The target was the phosphatidylglycerol/phosphatidylinositol transfer protein from leotiomyceta.

Target sequence: MKLLSTTAAVLLLAAPLSASARSLDFFDFNQQSPISTADKAFPVAGDNPLTYCSDPSNNILQIDSVDLSPNPPQPGQTLTIVAKGTFREKVDEGSKVLLQVKYGLIRLINQEADLCEQIENVDLHCPLEKGKMTFTKDVELPKEIPPGKYSVLADVYTEDKRKITCLEANDIVFNR

Starting minibinder sequence: SNPESAAVAAIFALFLYLFFGSKGGKKLRKIKKNVLEKLEKAIPGDPEIIELFKKFFEELLKLQ

In silico complex, binder last:
């Protein structure tokens, strides 16, 4: 009688700890994860208004910093960009850039371009070799930038659709 | 206006410049045409905003 009660109590304590804590905690946290989705915001290191579109940990390009001067960028002024990063593997011909832009609720741009062709505009050339890279550029910004709420996303990927990087800038993220 | 909105708008210009620039401006002119068509359909009652986008793309093409 007492041995059966003591054995049953020990088994119940062991079973609930190993099974119920795993299951119940997992379900409860998953159900309430709207805050966890917001907690996955991924800022780009450095003095800039950029975020990653999603978890960057597996990106081929690991960005060490992006520094904009001035920050925030100013219409009609020269913007200096200093970006430092590490390519985990060579990036070659066939890679693409998708630019998505919204103005208010209007999707203005959803356009793919060839990465290796476009980086020629900034004196970069494919292949982009594995290893560290520093990029420095001065650009003049238009003074006529229409007022409004913008959402900008640049998604960069290989020919076989592996993520190189994905960067975004949203008014919601910067309207603190 | 809001400085953070100006920063995102300037990032928009930067990304167009860096990722869709081309010799002779052919890709940017195509994007300009498509953007203006979408705006004319979506906000036809706001010709001042549409004109600002025309000037914006014309300035981007010059800066190429």
């Amino acid at each position: 009688m007492k041995l059966l009660s003591t054995t049953a109590a020990v088994l119940l304590l062991a079973a609930p700890l190993s099974a119920s804590a795993r299951s119940l905690d997992f379900f409860d946290f998953n159900q309430q994860s709207p805050i966890s989705t917001a907690d996955k915001a991924f800022p780009v290191a450095g003095d800039n208004p950029l975020t990653y579109c999603s978890d960057p940990s597996n990106n081929i390009l690991q960005i060490d910093s992006v520094d904009l001067s001035p920050n925030p960028p100013q219409p009609g002024q020269t913007l200096t960009i200093v970006a430092k990063g590490t390519f985990r593997e060579k990036v070659d011909e066939g890679s693409k850039v998708l630019l998505q832009v919204k103005y208010g609720l209007i999707r203005l741009i959803n356009q793919e371009a060839d990465l290796c062709e476009q980086i020629e505009n900034v004196d970069l050339h494919c292949p982009l070799e594995k290893g560290k890279m520093t990029f420095t550029k001065d650009v003049e910004l238009p003074k006529e930038i229409p007022p409004g709420k913008y959402s900008v996303l640049a998604d960069v990927y290989t020919e076989d659709k592996r993520k190189i990087t994905c960067l975004e800038a949203n008014d919601i993220v910067f309207n603190r | 206006s809001n400085p953070e909105s100006a920063a995102v708008a300037a990032i928009f210009a930067l990304f167009l410049y860096l990722f869709f620039g081309s010799k002779g401006g052919k890709k940017l002119r195509k994007i300009k045409k498509n953007v203006l068509e979408k705006l004319e359909k979506a906000i036809p009652g706001d010709p001042e905003i549409i004109e600002l986008f025309k000037k914006f793309f014309e300035e981007l093409l010059k800066l190429q």

All structures and all effects of mutations were computed predictions, not measurements.

## Variant 1

Adding V8I+L52S+L63Q to the starting binder improved predicted binding. In helix 1, Ile8 kept valine's contacts, including target Tyr150. In helix 3, Ser52 added a hydrogen bond to target Glu144, and Gln63 one to the backbone of target Glu140. Polar side chains may suit this acidic stretch better than leucines, although no mutation was tested alone. This variant became the working design.

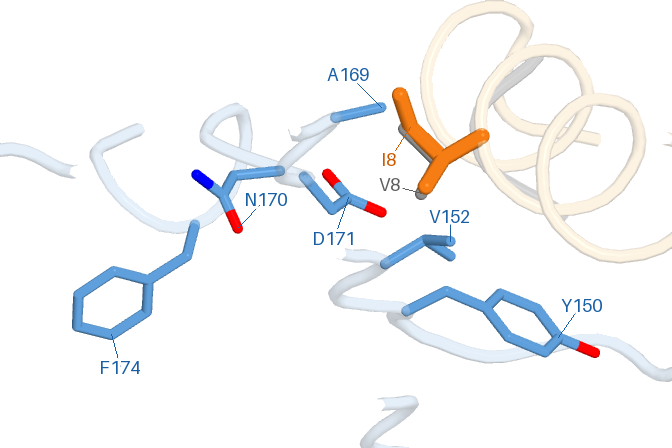
V8I, with the old side chain gray, the new one orange, and target residues including Tyr150, Ala169 and Asp171 blue. Only one of the repeated predictions is pictured each time, with dashes for its possible hydrogen bonds; the text counts only contacts that most of the models share.

## Variant 2

Against the working design, E4D+S5T+L14E was predicted to bind far worse. Binder Leu14 had rested against target Ile81 and Val139, whereas Glu14 lost Ile81, and placing a charge at this hydrophobic patch was probably costly. Binder position 5 also lost its hydrogen bond to target Asp171, and the binder shifted.

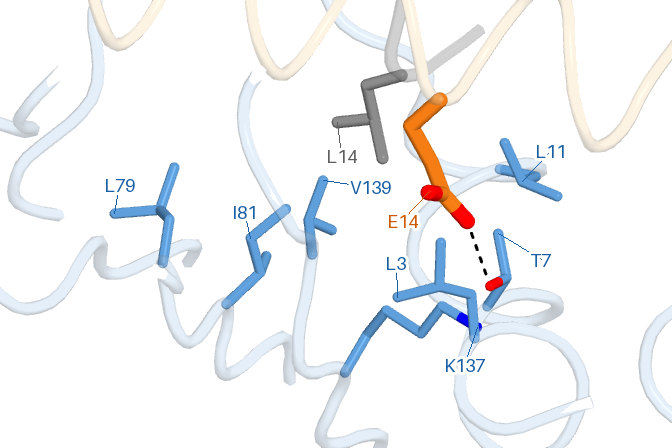
L14E with target Thr7, Ile81, Lys137 and Val139.

## Variant 3

The mutations L16F+F20V+S52N were made, and predicted binding declined steeply. Binder Leu16 and Phe20 had both contacted target Leu99, but neither replacement did, and the binder moved. Valine was perhaps too small to replace the ring. Binder Asn52 also lacked serine's hydrogen bond to target Glu144.

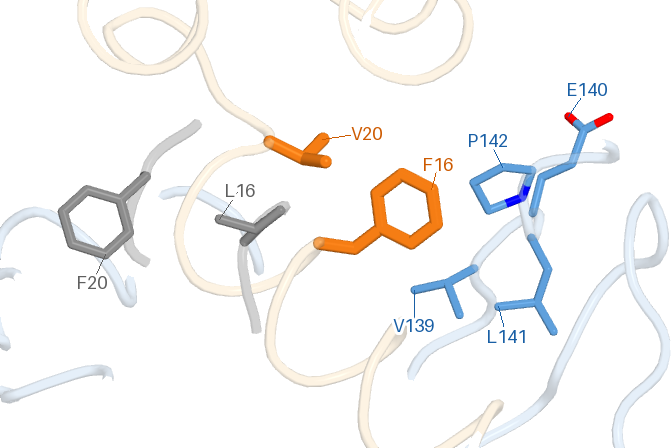
F20V+L16F with target Val139 through Pro142, the old binder superimposed on the new pose.

## Variant 4

When introduced, E4H+F20Y+S22R impaired predicted binding. Binder Phe20 had lain against target Leu99 and Gln111 through Ala113, while Tyr20 found no stable contact in the repositioned binder. Its hydroxyl may have fitted that surface poorly. Binder His4 reached target Ile172, and Arg22, in a binder loop, only grazed the target.

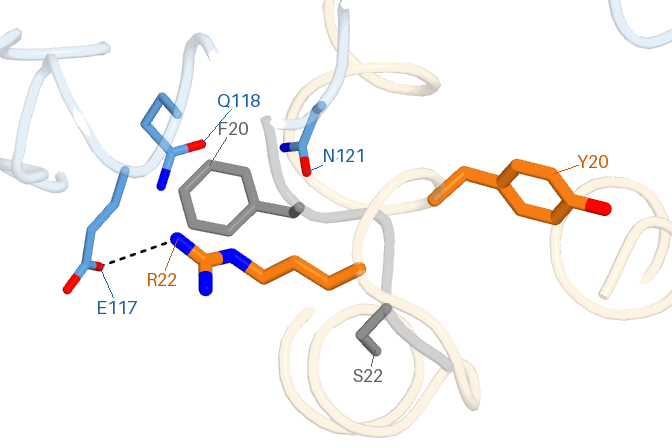
F20Y+S22R with target Glu117, Gln118 and Asn121, the old binder superimposed on the new pose.

## Variant 5

A binder carrying L14I+F20D+S22R was expected to bind less well. Its Ile14 lost target Ile81, and its Asp20 gave up the packing of the aromatic ring. Binder Arg22 formed a salt bridge with target Asp123, which apparently did not repay the lost hydrophobic contact.

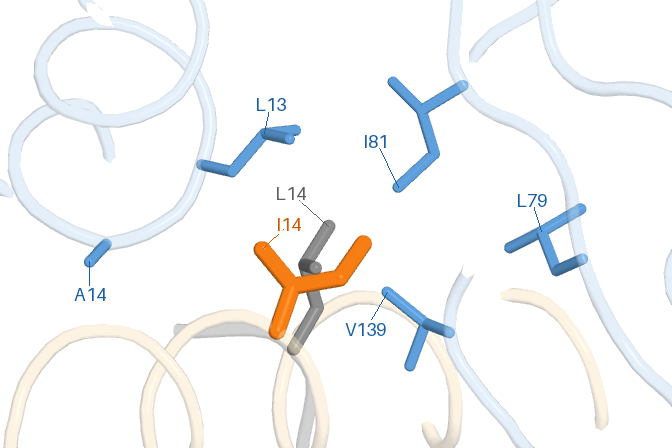
L14I with target Leu79, Ile81 and Val139.

## Variant 6

Relative to the working design, E4Y+F19I was far worse in predicted binding. Binder Phe19 had contacted target Val97, whereas Ile19 met target Leu99 and Gln118 as the binder shifted. The shorter, branched side chain may have seated helix 1 less well. Binder Tyr4 had no consistent partner.

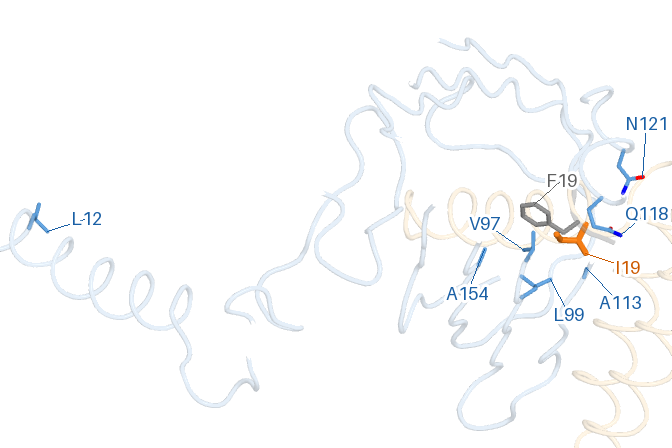
F19I with target Val97, Leu99, Gln118 and Asn121.

## Variant 7

The binder received E4Y+S5G+L14F, and predicted binding improved. Its Phe14 kept leucine's contacts with target Ile81 and Val139 and extended to Val122, Phe135 and Lys137, suggesting that the ring filled this pocket more completely. Binder Tyr4 lay against target Asn48 and Pro49, whereas glutamate had only brushed Ile172. Binder Gly5 gave up the hydrogen bond to target Asp171. E4Y had also appeared in variant 6, so it did not ensure a gain. This variant became the working design.

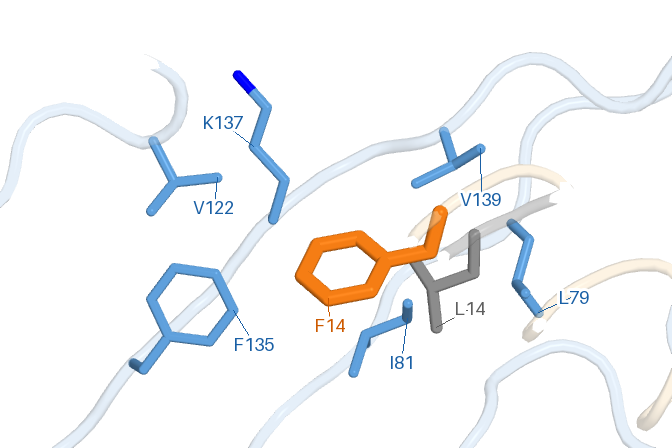
L14F with target Ile81, Val122, Phe135, Lys137 and Val139.

## Variant 8

Introducing A6L+A42M strengthened predicted binding. Binder Ala6 had touched target Pro73, and Leu6 reached Pro75 and Phe174 as well, plausibly covering more nonpolar surface. In helix 2, Met42 kept alanine's partner, target Ile106, while binder Lys38 moved from target Leu108 to Ile106 and the Arg107 backbone. Both mutations entered the working design.

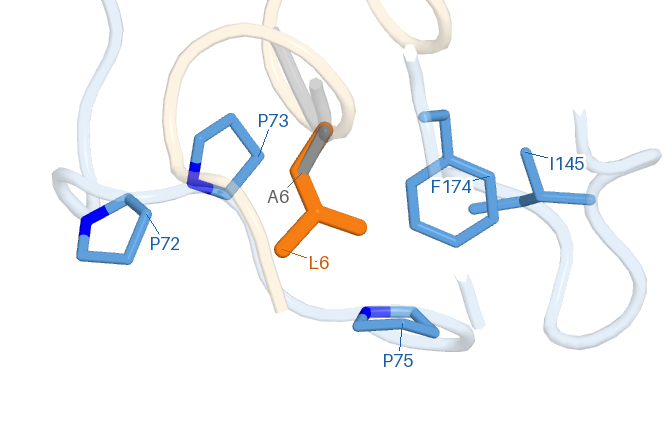
A6L with target Pro73, Pro75 and Phe174.

## Variant 9

With I8L+E59K, the binder was expected to suffer a large loss of binding. Its Leu8 kept isoleucine's partners. Its Glu59 had hydrogen-bonded to the backbone of target Lys143 and Glu144, but Lys59 only rested on target Pro142. A carboxylate can accept hydrogen bonds from backbone amides and lysine's amine cannot, which may explain the decline. Binder Ser52 also parted from target Glu144.

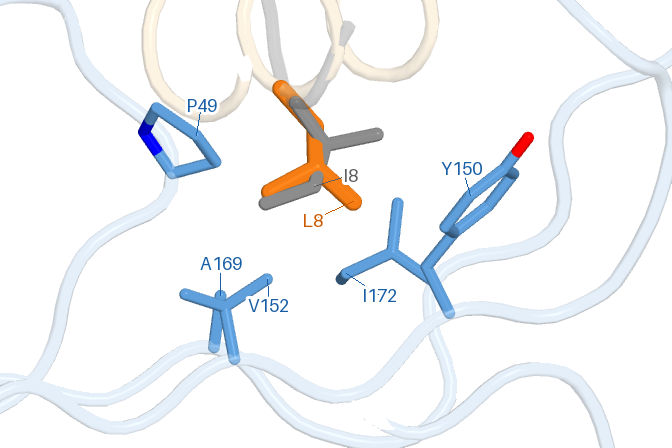
I8L with target Tyr150, Val152 and Ile172.

## Variant 10

Compared with the working design, A7S+F20Y+K55I gave much weaker predicted binding. Binder Tyr20 kept target Ile109 but lost Gln111, and binder Ser7 brought a polar group against target Pro49 and Pro73. Binder Ile55 still touched target Glu144, without lysine's complementary charge. These modest contact changes did not clearly explain so large a decline.

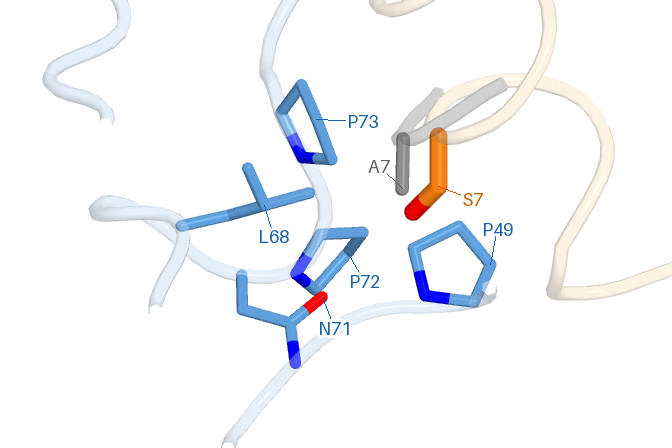
A7S with target Pro49, Pro72 and Pro73.

## Variant 11

The mutations Y4L+L16V+F19Y were made, and predicted binding fell sharply. Binder Leu4 lost target Asn48, while binder position 16 stayed marginal. Binder Tyr19 retained phenylalanine's packing and added hydrogen bonds to the backbone of target Val97, Leu99 and Gln111. Burying the hydroxyl may have cost more than those bonds returned, but the contacts left the cause unclear.

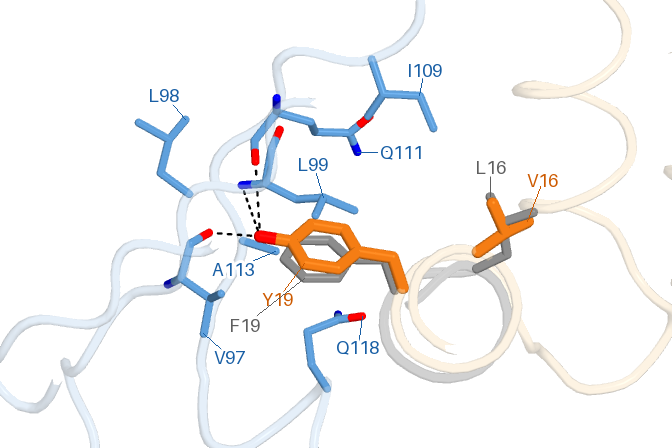
F19Y+L16V with target Val97, Leu99, Ile109 and Gln111.

## Variant 12

When introduced, G5A+F15L+I31L severely impaired predicted binding. Binder Phe15 had spanned target Leu99, Val152 and Ala154, whereas Leu15 reached only Leu99 and probably left hydrophobic space unfilled. Binder Ala5 met target Phe174, and binder Leu31 stayed on target Ile109.

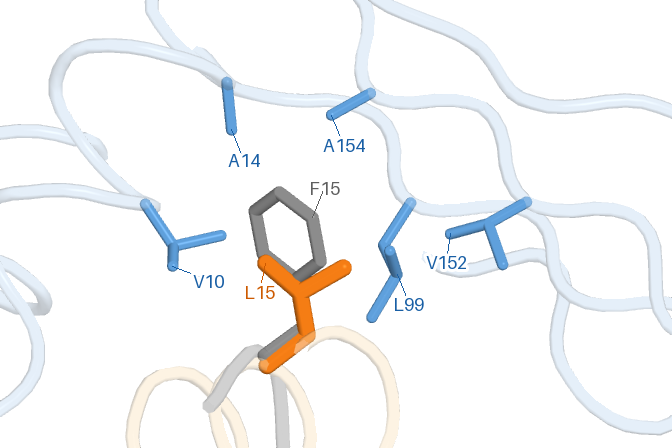
F15L with target Leu99, Val152 and Ala154.

## Variant 13

A binder taking on G5V+F12M+E59V was expected to bind far more weakly. Its Val5 contacted target Val173 and Phe174, and its Met12 kept target Val101 and Tyr150. Its Val59, however, could not reproduce glutamate's hydrogen bonds to the target backbone at Lys143 and Glu144, again suggesting that they mattered.

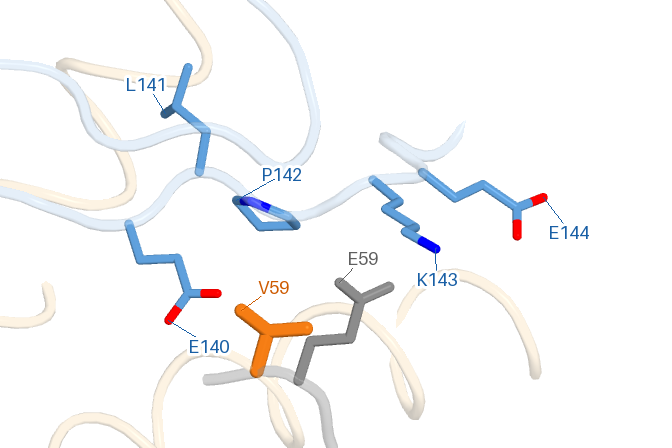
E59V with target Pro142, Lys143 and Glu144.

## Variant 14

Against the working design, L6Q+A10H+E59D was computed to bind far worse. Binder Gln6 lost target Pro73 and Pro75, while binder His10 put a larger, polar ring among those prolines and target Leu141 and Ile145. Binder Asp59 kept the backbone hydrogen bond to target Lys143 but not to Glu144, so length may have mattered there as well as charge.

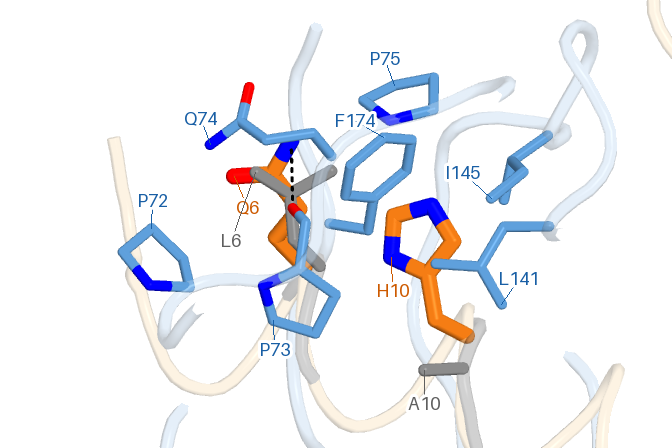
L6Q+A10H with target Pro73, Pro75, Leu141, Ile145 and Phe174.

## Variant 15

The binder received F14L+Y17F+K38E, and predicted binding dropped markedly. Of the ring's former partners, binder Leu14 retained only target Val139, consistent with a pocket favoring a larger side chain. Binder Phe17 lost target Val139, binder Glu38 lacked lysine's hydrogen bond to the target Arg107 backbone, and the whole binder moved.

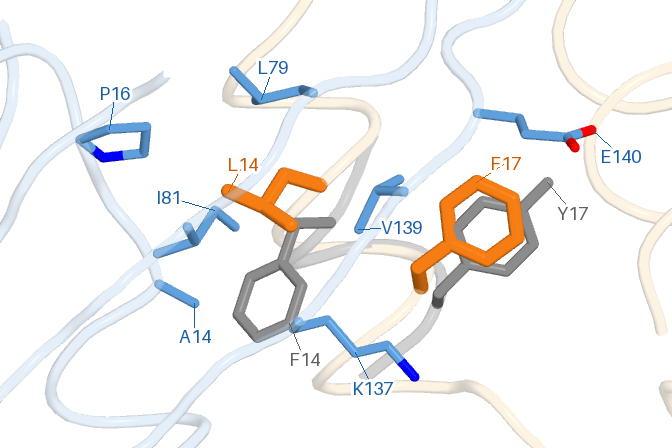
F14L+Y17F with target Ile81, Lys137, Val139 and Glu140.

## Variant 16

Introducing A9G+F19I greatly weakened predicted binding. Binder Gly9 nearly lost alanine's contact with target Ile145, and glycine may also have loosened helix 1. Binder Ile19 kept target Val97 and Leu99 but no longer reached Ala113. Either mutation could have contributed.

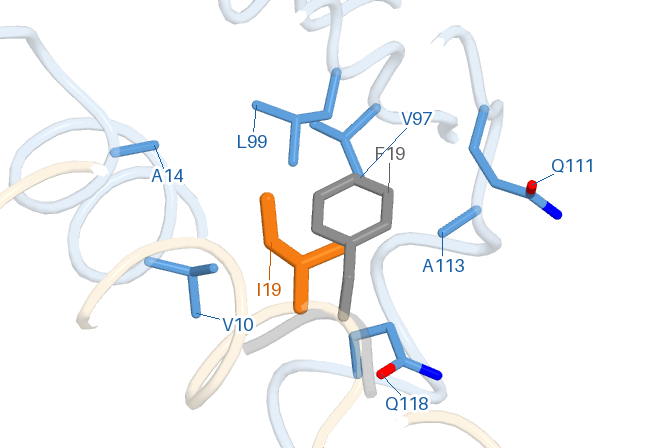
F19I with target Val97, Leu99 and Ala113.

## What the predictions favored

Variant 8 was the best design, with a confidently modelled interface and far better predicted binding than the start. It carried E4Y+S5G+A6L+V8I+L14F+A42M+L52S+L63Q.

Final sequence: SNPYGLAIAAIFAFFLYLFFGSKGGKKLRKIKKNVLEKLEKMIPGDPEIIESFKKFFEELLKQQ

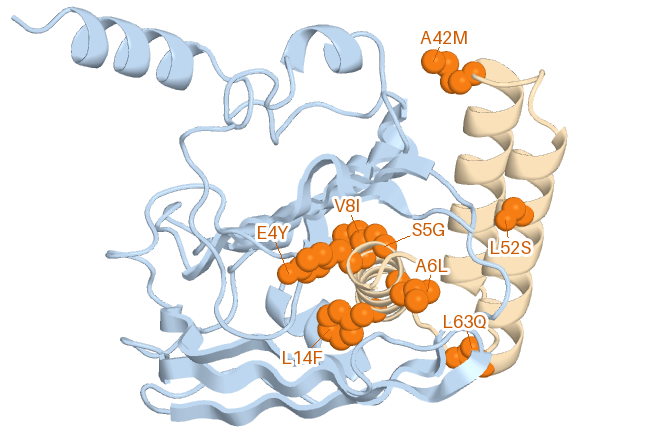
The final complex, with the target pale blue, the binder pale orange and side chains that differ from the start as orange spheres.

Because mutations always came in groups, preferences at single positions remained inferences. The predictions favored a hydrophobic helix 1, with phenylalanines at binder positions 12, 14, 15, 19 and 20 against the target's strands. They also favored binder Tyr4 and Leu6 on the target's proline-containing loops, along with binder Ile8 and alanines at 7, 9 and 10. Helix 2 supplied mostly nonpolar contacts to target Ile106, Leu108 and Ile109. In helix 3, the favored Ser52, Glu59 and Gln63 hydrogen-bonded along target Glu140 to Glu144.

The predictions disfavored variants that shrank those phenylalanines, added a hydroxyl at binder position 19 or 20, placed a charge at 14 or 20, made 6, 7 or 10 polar, or replaced Glu59, even with aspartate.